# Editing a minibinder against a PLAT domain-containing protein

The target was a PLAT domain-containing protein from a Cryomorphaceae bacterium, and the starting design was a 94-residue minibinder.

Target sequence: MSQKVIVHARDNSTGKPQITGASGGRYALGSVLVINCSDDDEWEISEGGLHEVNANGVPDELIPSSALPGEFQAGCMVGSLDGGQTFFSVGTCLRMRILGGTKVEGNQVDLTLYCWDSDYENNEGRITATVSSEVDCPSS

Starting binder sequence: GVKVKVEGDDIYVEIPIMVRKDNKKNVEVLALDVERSSNGPNYYIPIKAKLKISDIVVDIDVMVKVKGDVEVEKDVEELKNGVRIRIRIRRKPQ

Computed backbone of the complex, before any changes:
Amino acid sequence: MSQKVIVHARDNSTGKPQITGASGGRYALGSVLVINCSDDDEWEISEGGLHEVNANGVPDELIPSSALPGEFQAGCMVGSLDGGQTFFSVGTCLRMRILGGTKVEGNQVDLTLYCWDSDYENNEGRITATVSSEVDCPSS
Amino acid sequence: GVKVKVEGDDIYVEIPIMVRKDNKKNVEVLALDVERSSNGPNYYIPIKAKLKISDIVVDIDVMVKVKGDVEVEKDVEELKNGVRIRIRIRRKPQ
Repeated sequence: MSQKVIVHARDNSTGKPQITGASGGRYALGSVLVINCSDDDEWEISEGGLHEVNANGVPDELIPSSALPGEFQAGCMVGSLDGGQTFFSVGTCLRMRILGGTKVEGNQVDLTLYCWDSDYENNEGRITATVSSEVDCPSS
Repeated sequence: GVKVKVEGDDIYVEIPIMVRKDNKKNVEVLALDVERSSNGPNYYIPIKAKLKISDIVVDIDVMVKVKGDVEVEKDVEELKNGVRIRIRIRRKPQ
């Protein structure tokens, strides 16, 4: 199963006072998620100048990630499973298996996607993420 | 989710860095397995990271393929707002 998620560089920026993620869907425990963003799909990031970048964000040579919170590339795609309290890098490709958790309501986990940026107001554009999922069969 | 940096003869592979918005740590690396094997001129470096994100446990799988022999070093660094998994792949001198 797969679905497309439109993530906006400004509206879904982690730099906003109130962070709002783009919904990536709900997935059962045991799901394997593959999140893909095309290398050619770009948004416009204004951190340290104007940059058009794909989901991997601004190259480290232009804006060192070591100078940023969490050391994500500025303008990269990030995800969350807890409503934007904890972030992980998605980039142009991420494969992840959801194994379990004590706070998982109804055996479901909500995925949200964001643009990682601290200077969001002049960001523009969007990247479409494709979220594909499979549920592993339990052992008999 | 994998970030690749090239610095001279080194290739750095960074697997997702977790950042908590409210400055509290809720990410834990439960396991980090890095292997190195070869098939002809190619070396394969499967990386598996098991993470606890708040109360949710996930596996993240990455395969890195390089030409020629390499040295592999892994590191998990605790950051103010999360963790960083860094794999250094250094080409051996010719």

The site centred on the target's strands Phe87–Ser89 and Cys93–Gly101 and their neighbouring loops. The binder's sixth strand, Ile56–Asp61, ran alongside the longer one, forming backbone hydrogen bonds and packing against the target's Leu81, Met96, Leu99 and Val109. The binder's first strand lay near the target's Ser65, Glu71 and Val90.

All structures and binding outcomes here were predicted by computer, and none was measured.

## Round 1: M18L + D59M + L79Y

The predicted outcome of M18L + D59M + L79Y for engagement of the target was a large improvement. The binder's Met18 had only grazed the target, whereas Leu18 packed against the target's Gly70, Phe72 and Trp116 and formed a backbone hydrogen bond with Phe87. Binder Met59 kept the backbone bond to target Arg97 and added packing against Arg97 and Leu99. Binder Tyr79 rested on target Pro69, and the unedited Asp61 gained a salt bridge to target Arg97.

Better nonpolar packing probably outweighed a few contacts lost elsewhere, though no single edit could be credited. All three were carried forward in the running best.

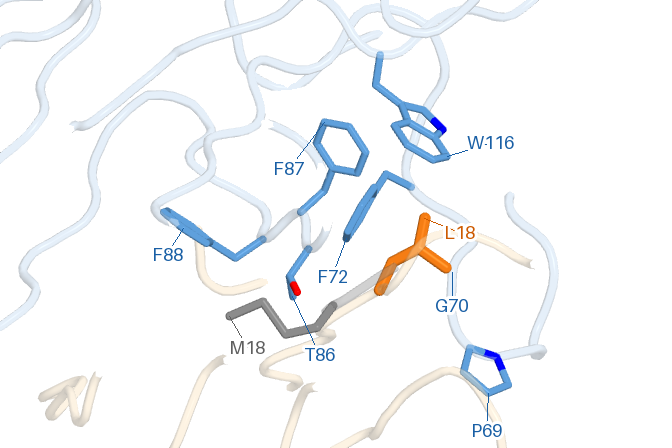
M18L is shown with the old side chain in gray, the new one in orange and target residues, including Gly70, Phe72, Phe87 and Trp116, in blue. Dashes in these pictures mark polar contacts in a single prediction; the text follows the consensus of the predictions, so the two can differ.

## Round 2: V27S + I56R + M59E

What the V27S + I56R + M59E variant did to predicted binding, relative to the running best, was reduce it sharply. Binder Ser27 lost valine's faint touch on target Thr86. Binder Arg56 still reached target Val109 but no longer packed against Leu81, plausibly because a charged group suited that nonpolar patch poorly. Binder Glu59 formed a salt bridge with target Arg97, while Asp61 lost its own. The new charge pair may therefore have merely replaced an existing one. The edits were discarded.

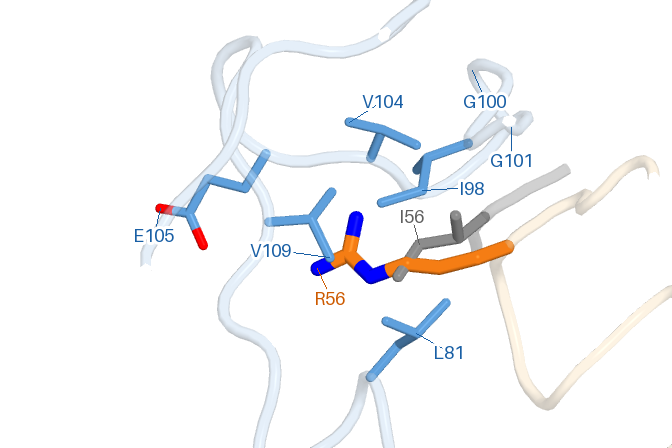
I56R is shown among the target's Leu81, Ile98, Val104 and Val109.

## Round 3: V58T + M59F + I60V

Once V58T + M59F + I60V was made, the predicted interaction was severely undermined, and the binder could not be placed reliably on the target. In the running best, binder Val58 and Ile60 both packed against target Met96, with Met59 lying over Arg97 and Leu99. Adding a hydroxyl, a rigid ring and a shorter side chain at consecutive positions may have spoiled this fit, but their effects could not be separated. None was kept.

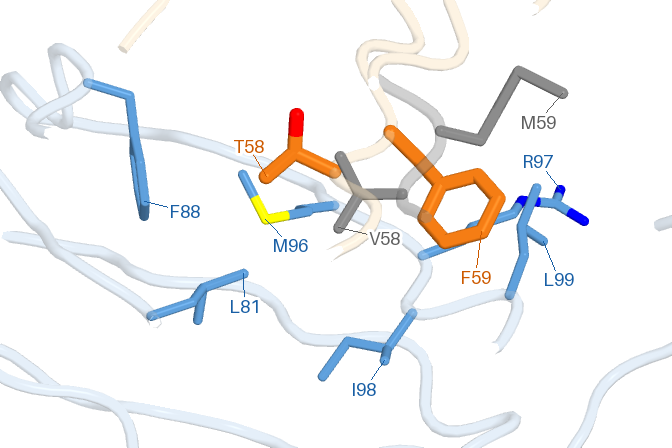
M59F and V58T are shown near the target's Met96, Arg97 and Leu99, with the variant laid onto the earlier design's pose.

## Round 4: N23Y

The sequence containing N23Y was predicted to bind the target more loosely. The binder's loop residue Asn23 had made no lasting contact, and tyrosine only brushed target Gln85. Elsewhere, the salt bridge from binder Asp61 to target Arg97 disappeared. The local contacts did not explain the loss, and Asn23 stayed.

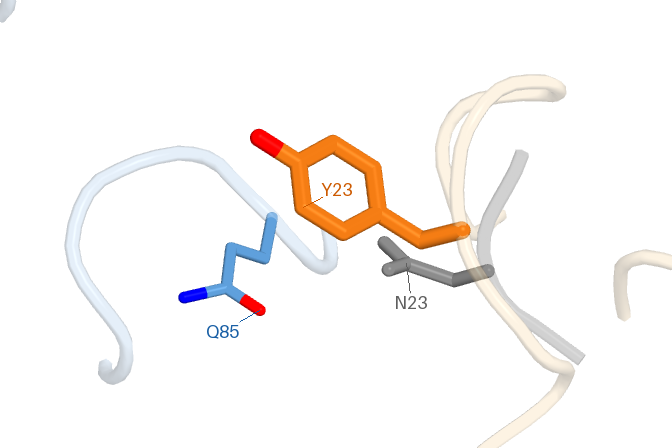
N23Y is shown beside the target's Gln85.

## Round 5: I56V

The predicted outcome of I56V for engagement of the target was essentially no change. Valine, a branched nonpolar residue one carbon smaller than isoleucine, still packed against the target's Leu81 and Val109. Nearby, binder Ser54 exchanged its hydrogen bond to target Asp82 for simple packing. With nothing gained, the running best kept Ile56.

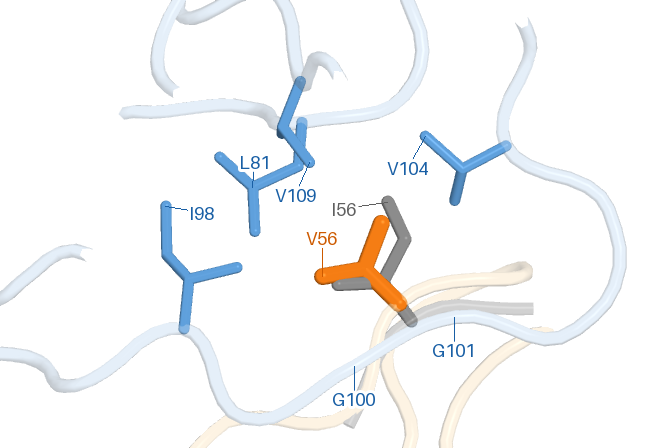
I56V is shown with the target's Leu81, Ile98 and Val109.

## Round 6: N23Y + S54H + V58D

What N23Y + S54H + V58D did to predicted binding was reduce it drastically, leaving no trustworthy bound arrangement. Binder Ser54 had hydrogen-bonded to target Asp82, and binder Val58 had packed against target Met96. Burying a carboxylate against methionine would be costly, which made V58D a reasonable suspect. However, N23Y had already been unfavourable alone, and the bulkier His54 may also have contributed. The variant was set aside.

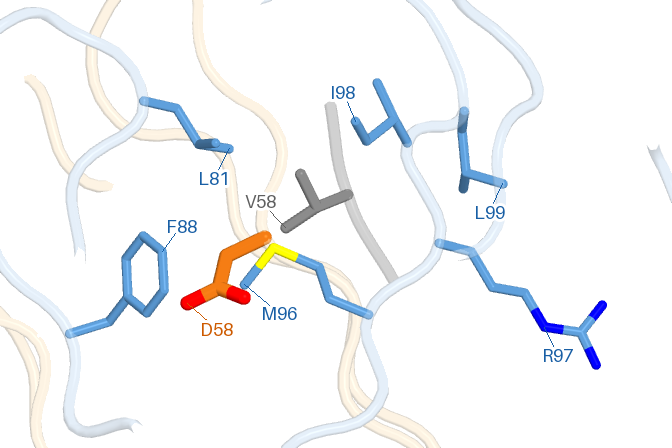
V58D is shown near the target's Phe88, Met96 and Ile98, with the variant laid onto the earlier design's pose.

## Round 7: K3S

Once K3S was made, the modelled interaction with the target was undermined. Binder Lys3 had lightly touched the target's Ser65 and Gln73, whereas serine made no persistent contact. The distant bond from binder Ser54 to target Asp82 also vanished. Lysine's reach or charge may have mattered more than its light contacts suggested, and it was retained.

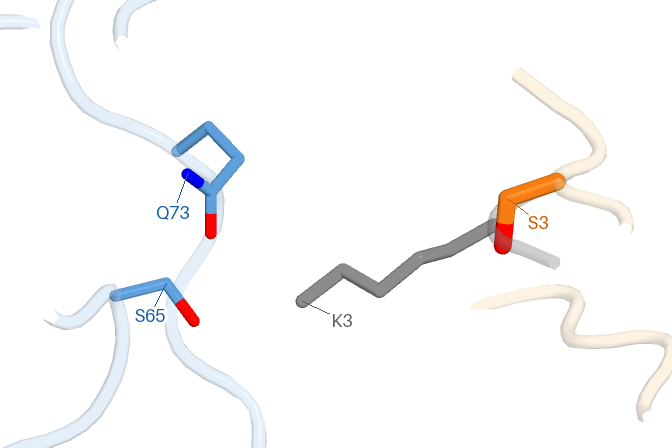
K3S is shown near the target's Ser65 and Gln73.

## Round 8: L18P + R20S + Y79L

The sequence containing L18P + R20S + Y79L was expected to bind more loosely. Binder Pro18 lost leucine's packing and the backbone bond to target Phe87, consistent with proline having no amide hydrogen to donate. Binder Arg20 had packed against the target's Ile19 and Phe87 and bonded to the backbone of Gly84 and Gln85, while Ser20 only skimmed the surface. Binder Leu79 gave up the contact with target Pro69. Any of these losses could have mattered, and no edit was carried forward.

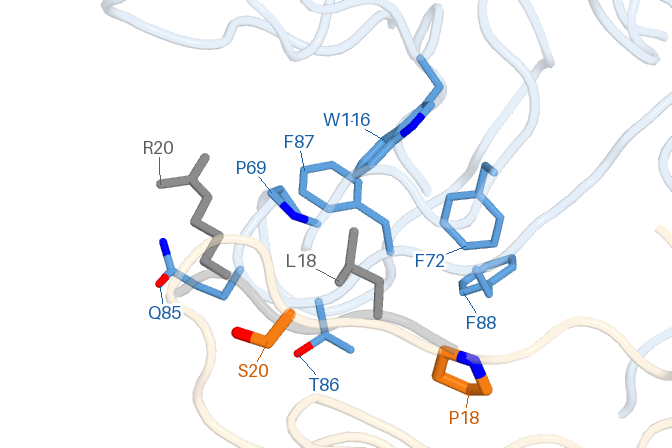
L18P and R20S are shown with the target's Phe72, Gln85, Phe87 and Trp116.

## Round 9: V19S

The predicted outcome of V19S for engagement of the target was a large improvement. Binder Val19 had sat loosely beside the target's Gln85 and Thr86, and serine's hydroxyl now hydrogen-bonded to the backbone of Gln85. Binder Asp61 also gained a backbone bond to target Arg95, although binder Gly1 lost one to Ser89 and binder Leu18 left Trp116.

An exposed stretch of backbone offers polar partners that valine's side chain cannot use, which probably explained the benefit of this single edit. The variant became the running best.

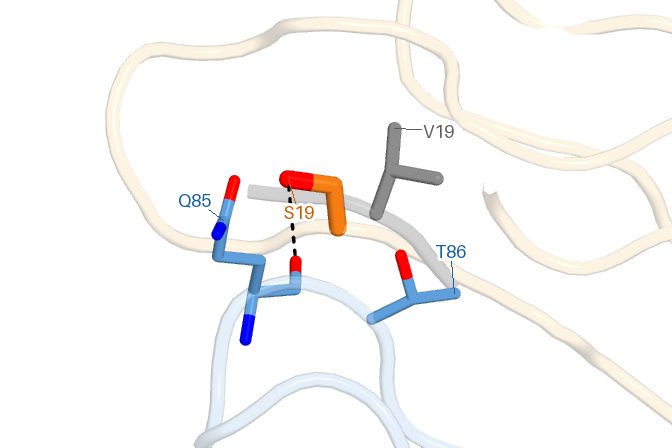
V19S is shown beside the target's Gln85 and Thr86.

## Round 10: V2S + K3R + L18M

What V2S + K3R + L18M did to predicted binding, relative to the running best, was improve it. Binder Ser2, like valine, hardly met target Ser89. Binder Lys3 had by now formed a salt bridge with target Asp60 and packed against Gln73. Arg3 instead hydrogen-bonded to the target's Ser65 and the backbone of Glu71, a role suited to its broad guanidinium group.

Binder Met18 kept the contacts with the target's Phe72 and Phe87 and traded Glu71 for Gly70. It thus engaged more fully than the same residue had in the starting design, suggesting that its surroundings mattered. All three edits were kept, with the credit unresolved.

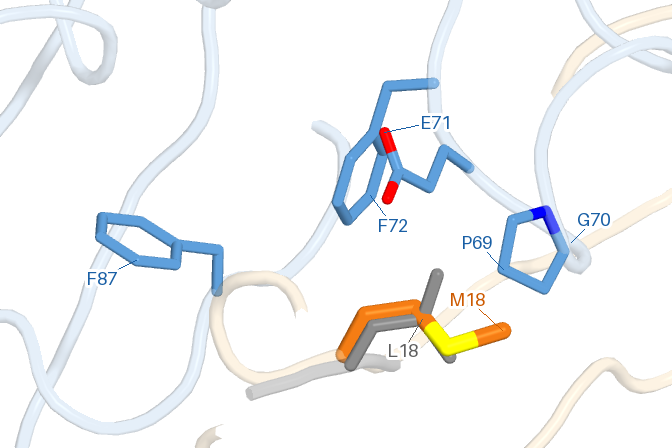
L18M is shown among the target's Gly70, Glu71, Phe72 and Phe87.

## Round 11: D55E

Once D55E was made, the predicted interaction was preserved much as in the running best. Binder Glu55 kept the backbone bond to target Thr102 and added another hydrogen bond to that residue. On an exposed loop, such a bond may do little more than replace one to water. Asp55 remained.

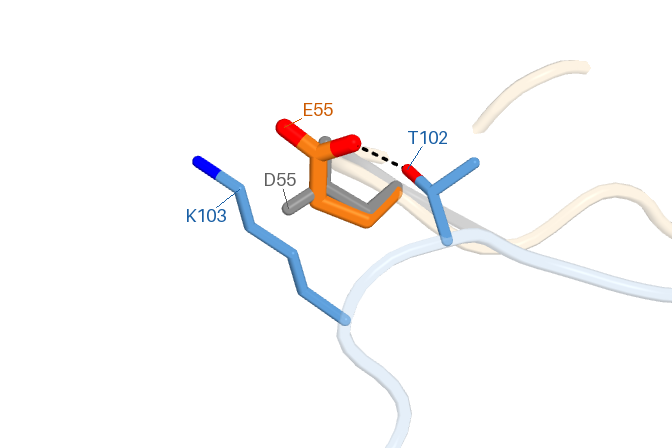
D55E is shown beside the target's Thr102 and Lys103.

## Round 12: R20Y

The sequence containing R20Y was predicted to bind more loosely. Binder Arg20 had bonded to the backbone of the target's Thr14 and Lys16 while packing against Ile19 and Phe87. Tyr20 packed against the target's Phe87 and Trp116 and made a backbone bond to Gln85, but binder Ser19 lost its own bond to Gln85. Aromatic packing apparently could not repay the lost polar contacts, so Arg20 stayed.

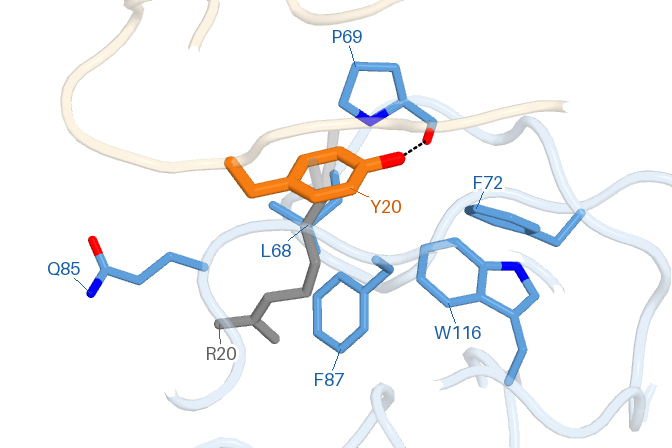
R20Y is shown with the target's Gln85, Phe87 and Trp116, with the old binder laid onto the new pose.

## Round 13: S19E

The predicted outcome of S19E for engagement of the target was a loss. Binder Glu19 lacked serine's bond to the backbone of target Gln85. Binder Arg20 gained contacts with Gln85 but released Lys16, and new packing of binder Ile17 on target Phe88 did not compensate. Polarity alone seemed insufficient at position 19, since glutamate is longer than serine and its carboxylate cannot donate a hydrogen bond. Ser19 was kept.

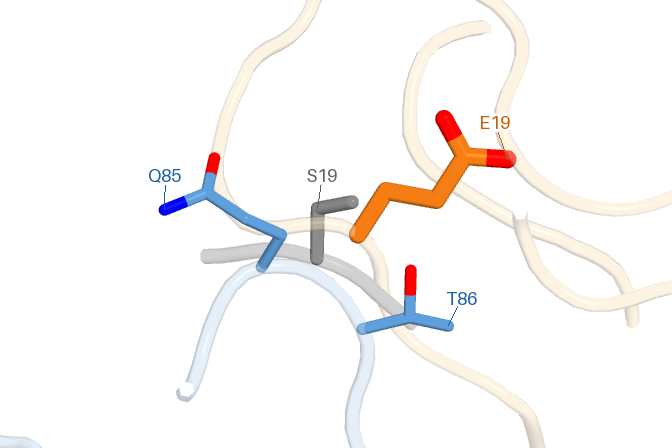
S19E is shown next to the target's Gln85 and Thr86.

## Round 14: P16L + S54G + I56V

What P16L + S54G + I56V did to modelled binding was reduce it. Binder Leu16 kept proline's packing on target Phe72, adding contact with Glu71 and a backbone bond to Ser89. Binder Gly54 had no hydroxyl for target Asp82, and binder Val56 touched Val109 but not Leu81. Hydrogen bonds from the binder's Gly1, Arg3 and Ser19 also disappeared, so local gains seemed to come with wider disturbance. The edits were dropped.

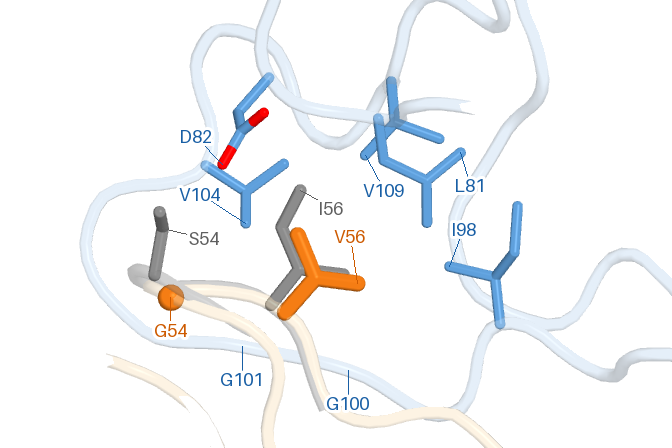
I56V and S54G are shown near the target's Leu81, Asp82 and Val109.

## Round 15: I56V

Once I56V was made alone in the current running best, the predicted interaction was preserved. Binder Val56 again touched target Val109 without Leu81, and binder Asn26 gained a hydrogen bond to target Thr86. This suggested that the loss in round 14 had involved P16L, S54G or the combination of edits. Ile56 stayed in place.

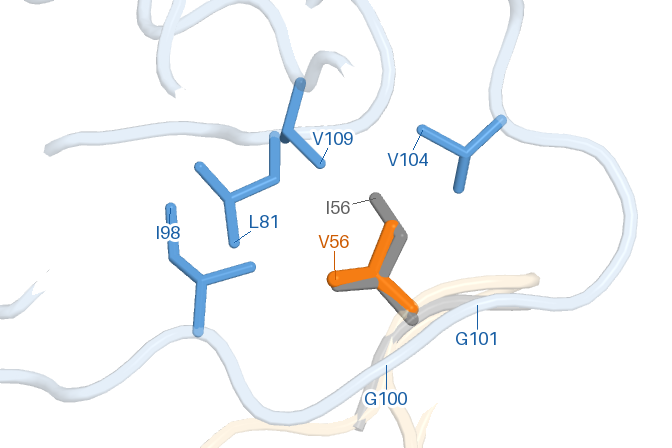
I56V is shown among the target's Leu81, Val104 and Val109.

## Round 16: V27F

The sequence containing V27F was computed to bind more loosely. Binder Phe27 packed against target Thr86, which valine had scarcely reached. However, binder Gly1 lost its backbone bonds to the target's Val90 and Cys93, and binder Arg3 left the Glu71 backbone and bonded to Ser89. The larger ring may have shifted the binder at the expense of its first strand. Val27 was retained.

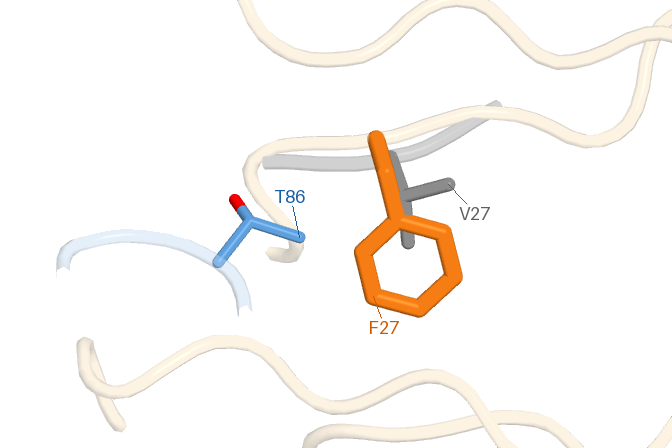
V27F is shown against the target's Thr86.

## Round 17: G1W + S19T + R84N

The predicted outcome of G1W + S19T + R84N for engagement of the target was a loss. Binder Trp1 packed against the target's Ser89 and Leu94 in place of glycine's backbone bonds to Val90 and Cys93. Binder Thr19 had a hydroxyl yet missed the bond to target Gln85, perhaps because its branching constrained it. Binder Asn84 lost arginine's packing on target Gly70. The cost could not be assigned to one edit, and none was adopted.

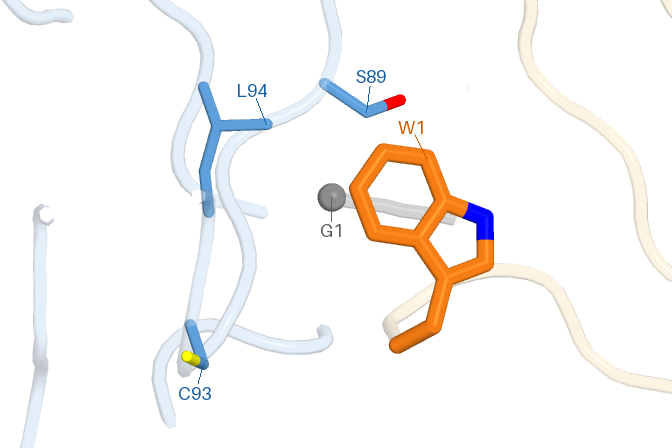
G1W is shown near the target's Ser89, Cys93 and Leu94, with the old binder laid onto the new pose.

## Round 18: S2T

What S2T did to predicted binding, relative to the running best, was essentially nothing. Binder Ser2 had only grazed target Ser89, and threonine made no consistent contact, so the position appeared peripheral. Ser2 remained.

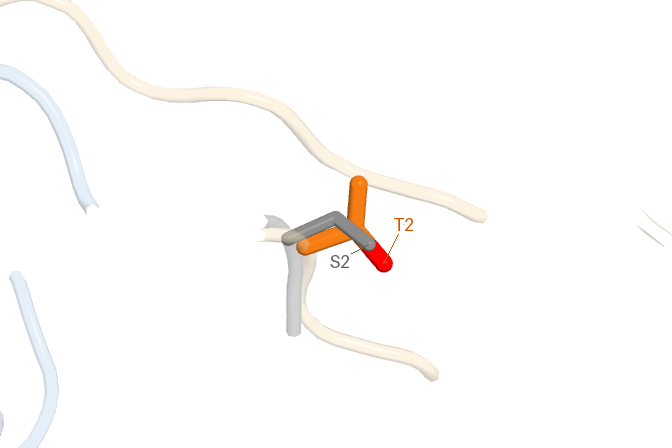
S2T is shown with no target residue close enough to be drawn.

## The final design

The best design overall came from round 10. It differed from the start by V2S + K3R + V19S + D59M + L79Y, position 18 having returned to methionine. Its interface was modelled with confidence, and it was predicted to bind far better than the starting design.

Final binder sequence: GSRVKVEGDDIYVEIPIMSRKDNKKNVEVLALDVERSSNGPNYYIPIKAKLKISDIVVMIDVMVKVKGDVEVEKDVEEYKNGVRIRIRIRRKPQ

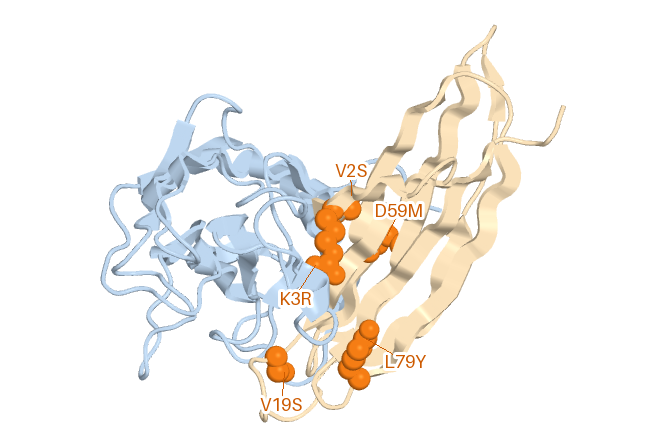
The final complex is shown with the target in pale blue, the binder in pale orange and the side chains that differ from the start as orange spheres.

## What the predictions favoured

The predictions favoured a binder strand paired with the target's Arg95–Gly100 and lined with nonpolar side chains. Isoleucine or valine suited binder position 56, near target Val109. Binder Val58 and Ile60 covered target Met96, Met59 lay over target Arg97 and Leu99, and Asp61 paired with the target's Arg95 and Arg97. Variants placing polar or charged residues within binder positions 56–59 fared far worse, though each carried several edits.

At binder positions 18–20, the preferred arrangement was methionine or leucine against target Phe72, a small serine donor for the Gln85 backbone, and arginine reaching across Phe87 to the Thr14–Lys16 loop. The evidence for Ser19 and Arg20 came from single edits. A long basic residue was favoured at binder position 3, while support for the binder's Gly1, Ser54 and Tyr79 was less direct. Positions 2 and 55 tolerated conservative edits.

The predictions argued against valine or glutamate at binder position 19, against aromatic rings at 20, 23 and 27, and probably against proline at 18. Added bulk often made a new contact while existing hydrogen bonds or salt bridges were lost, so the favoured side chains were those that fitted their own patch and left the rest of the interface largely intact.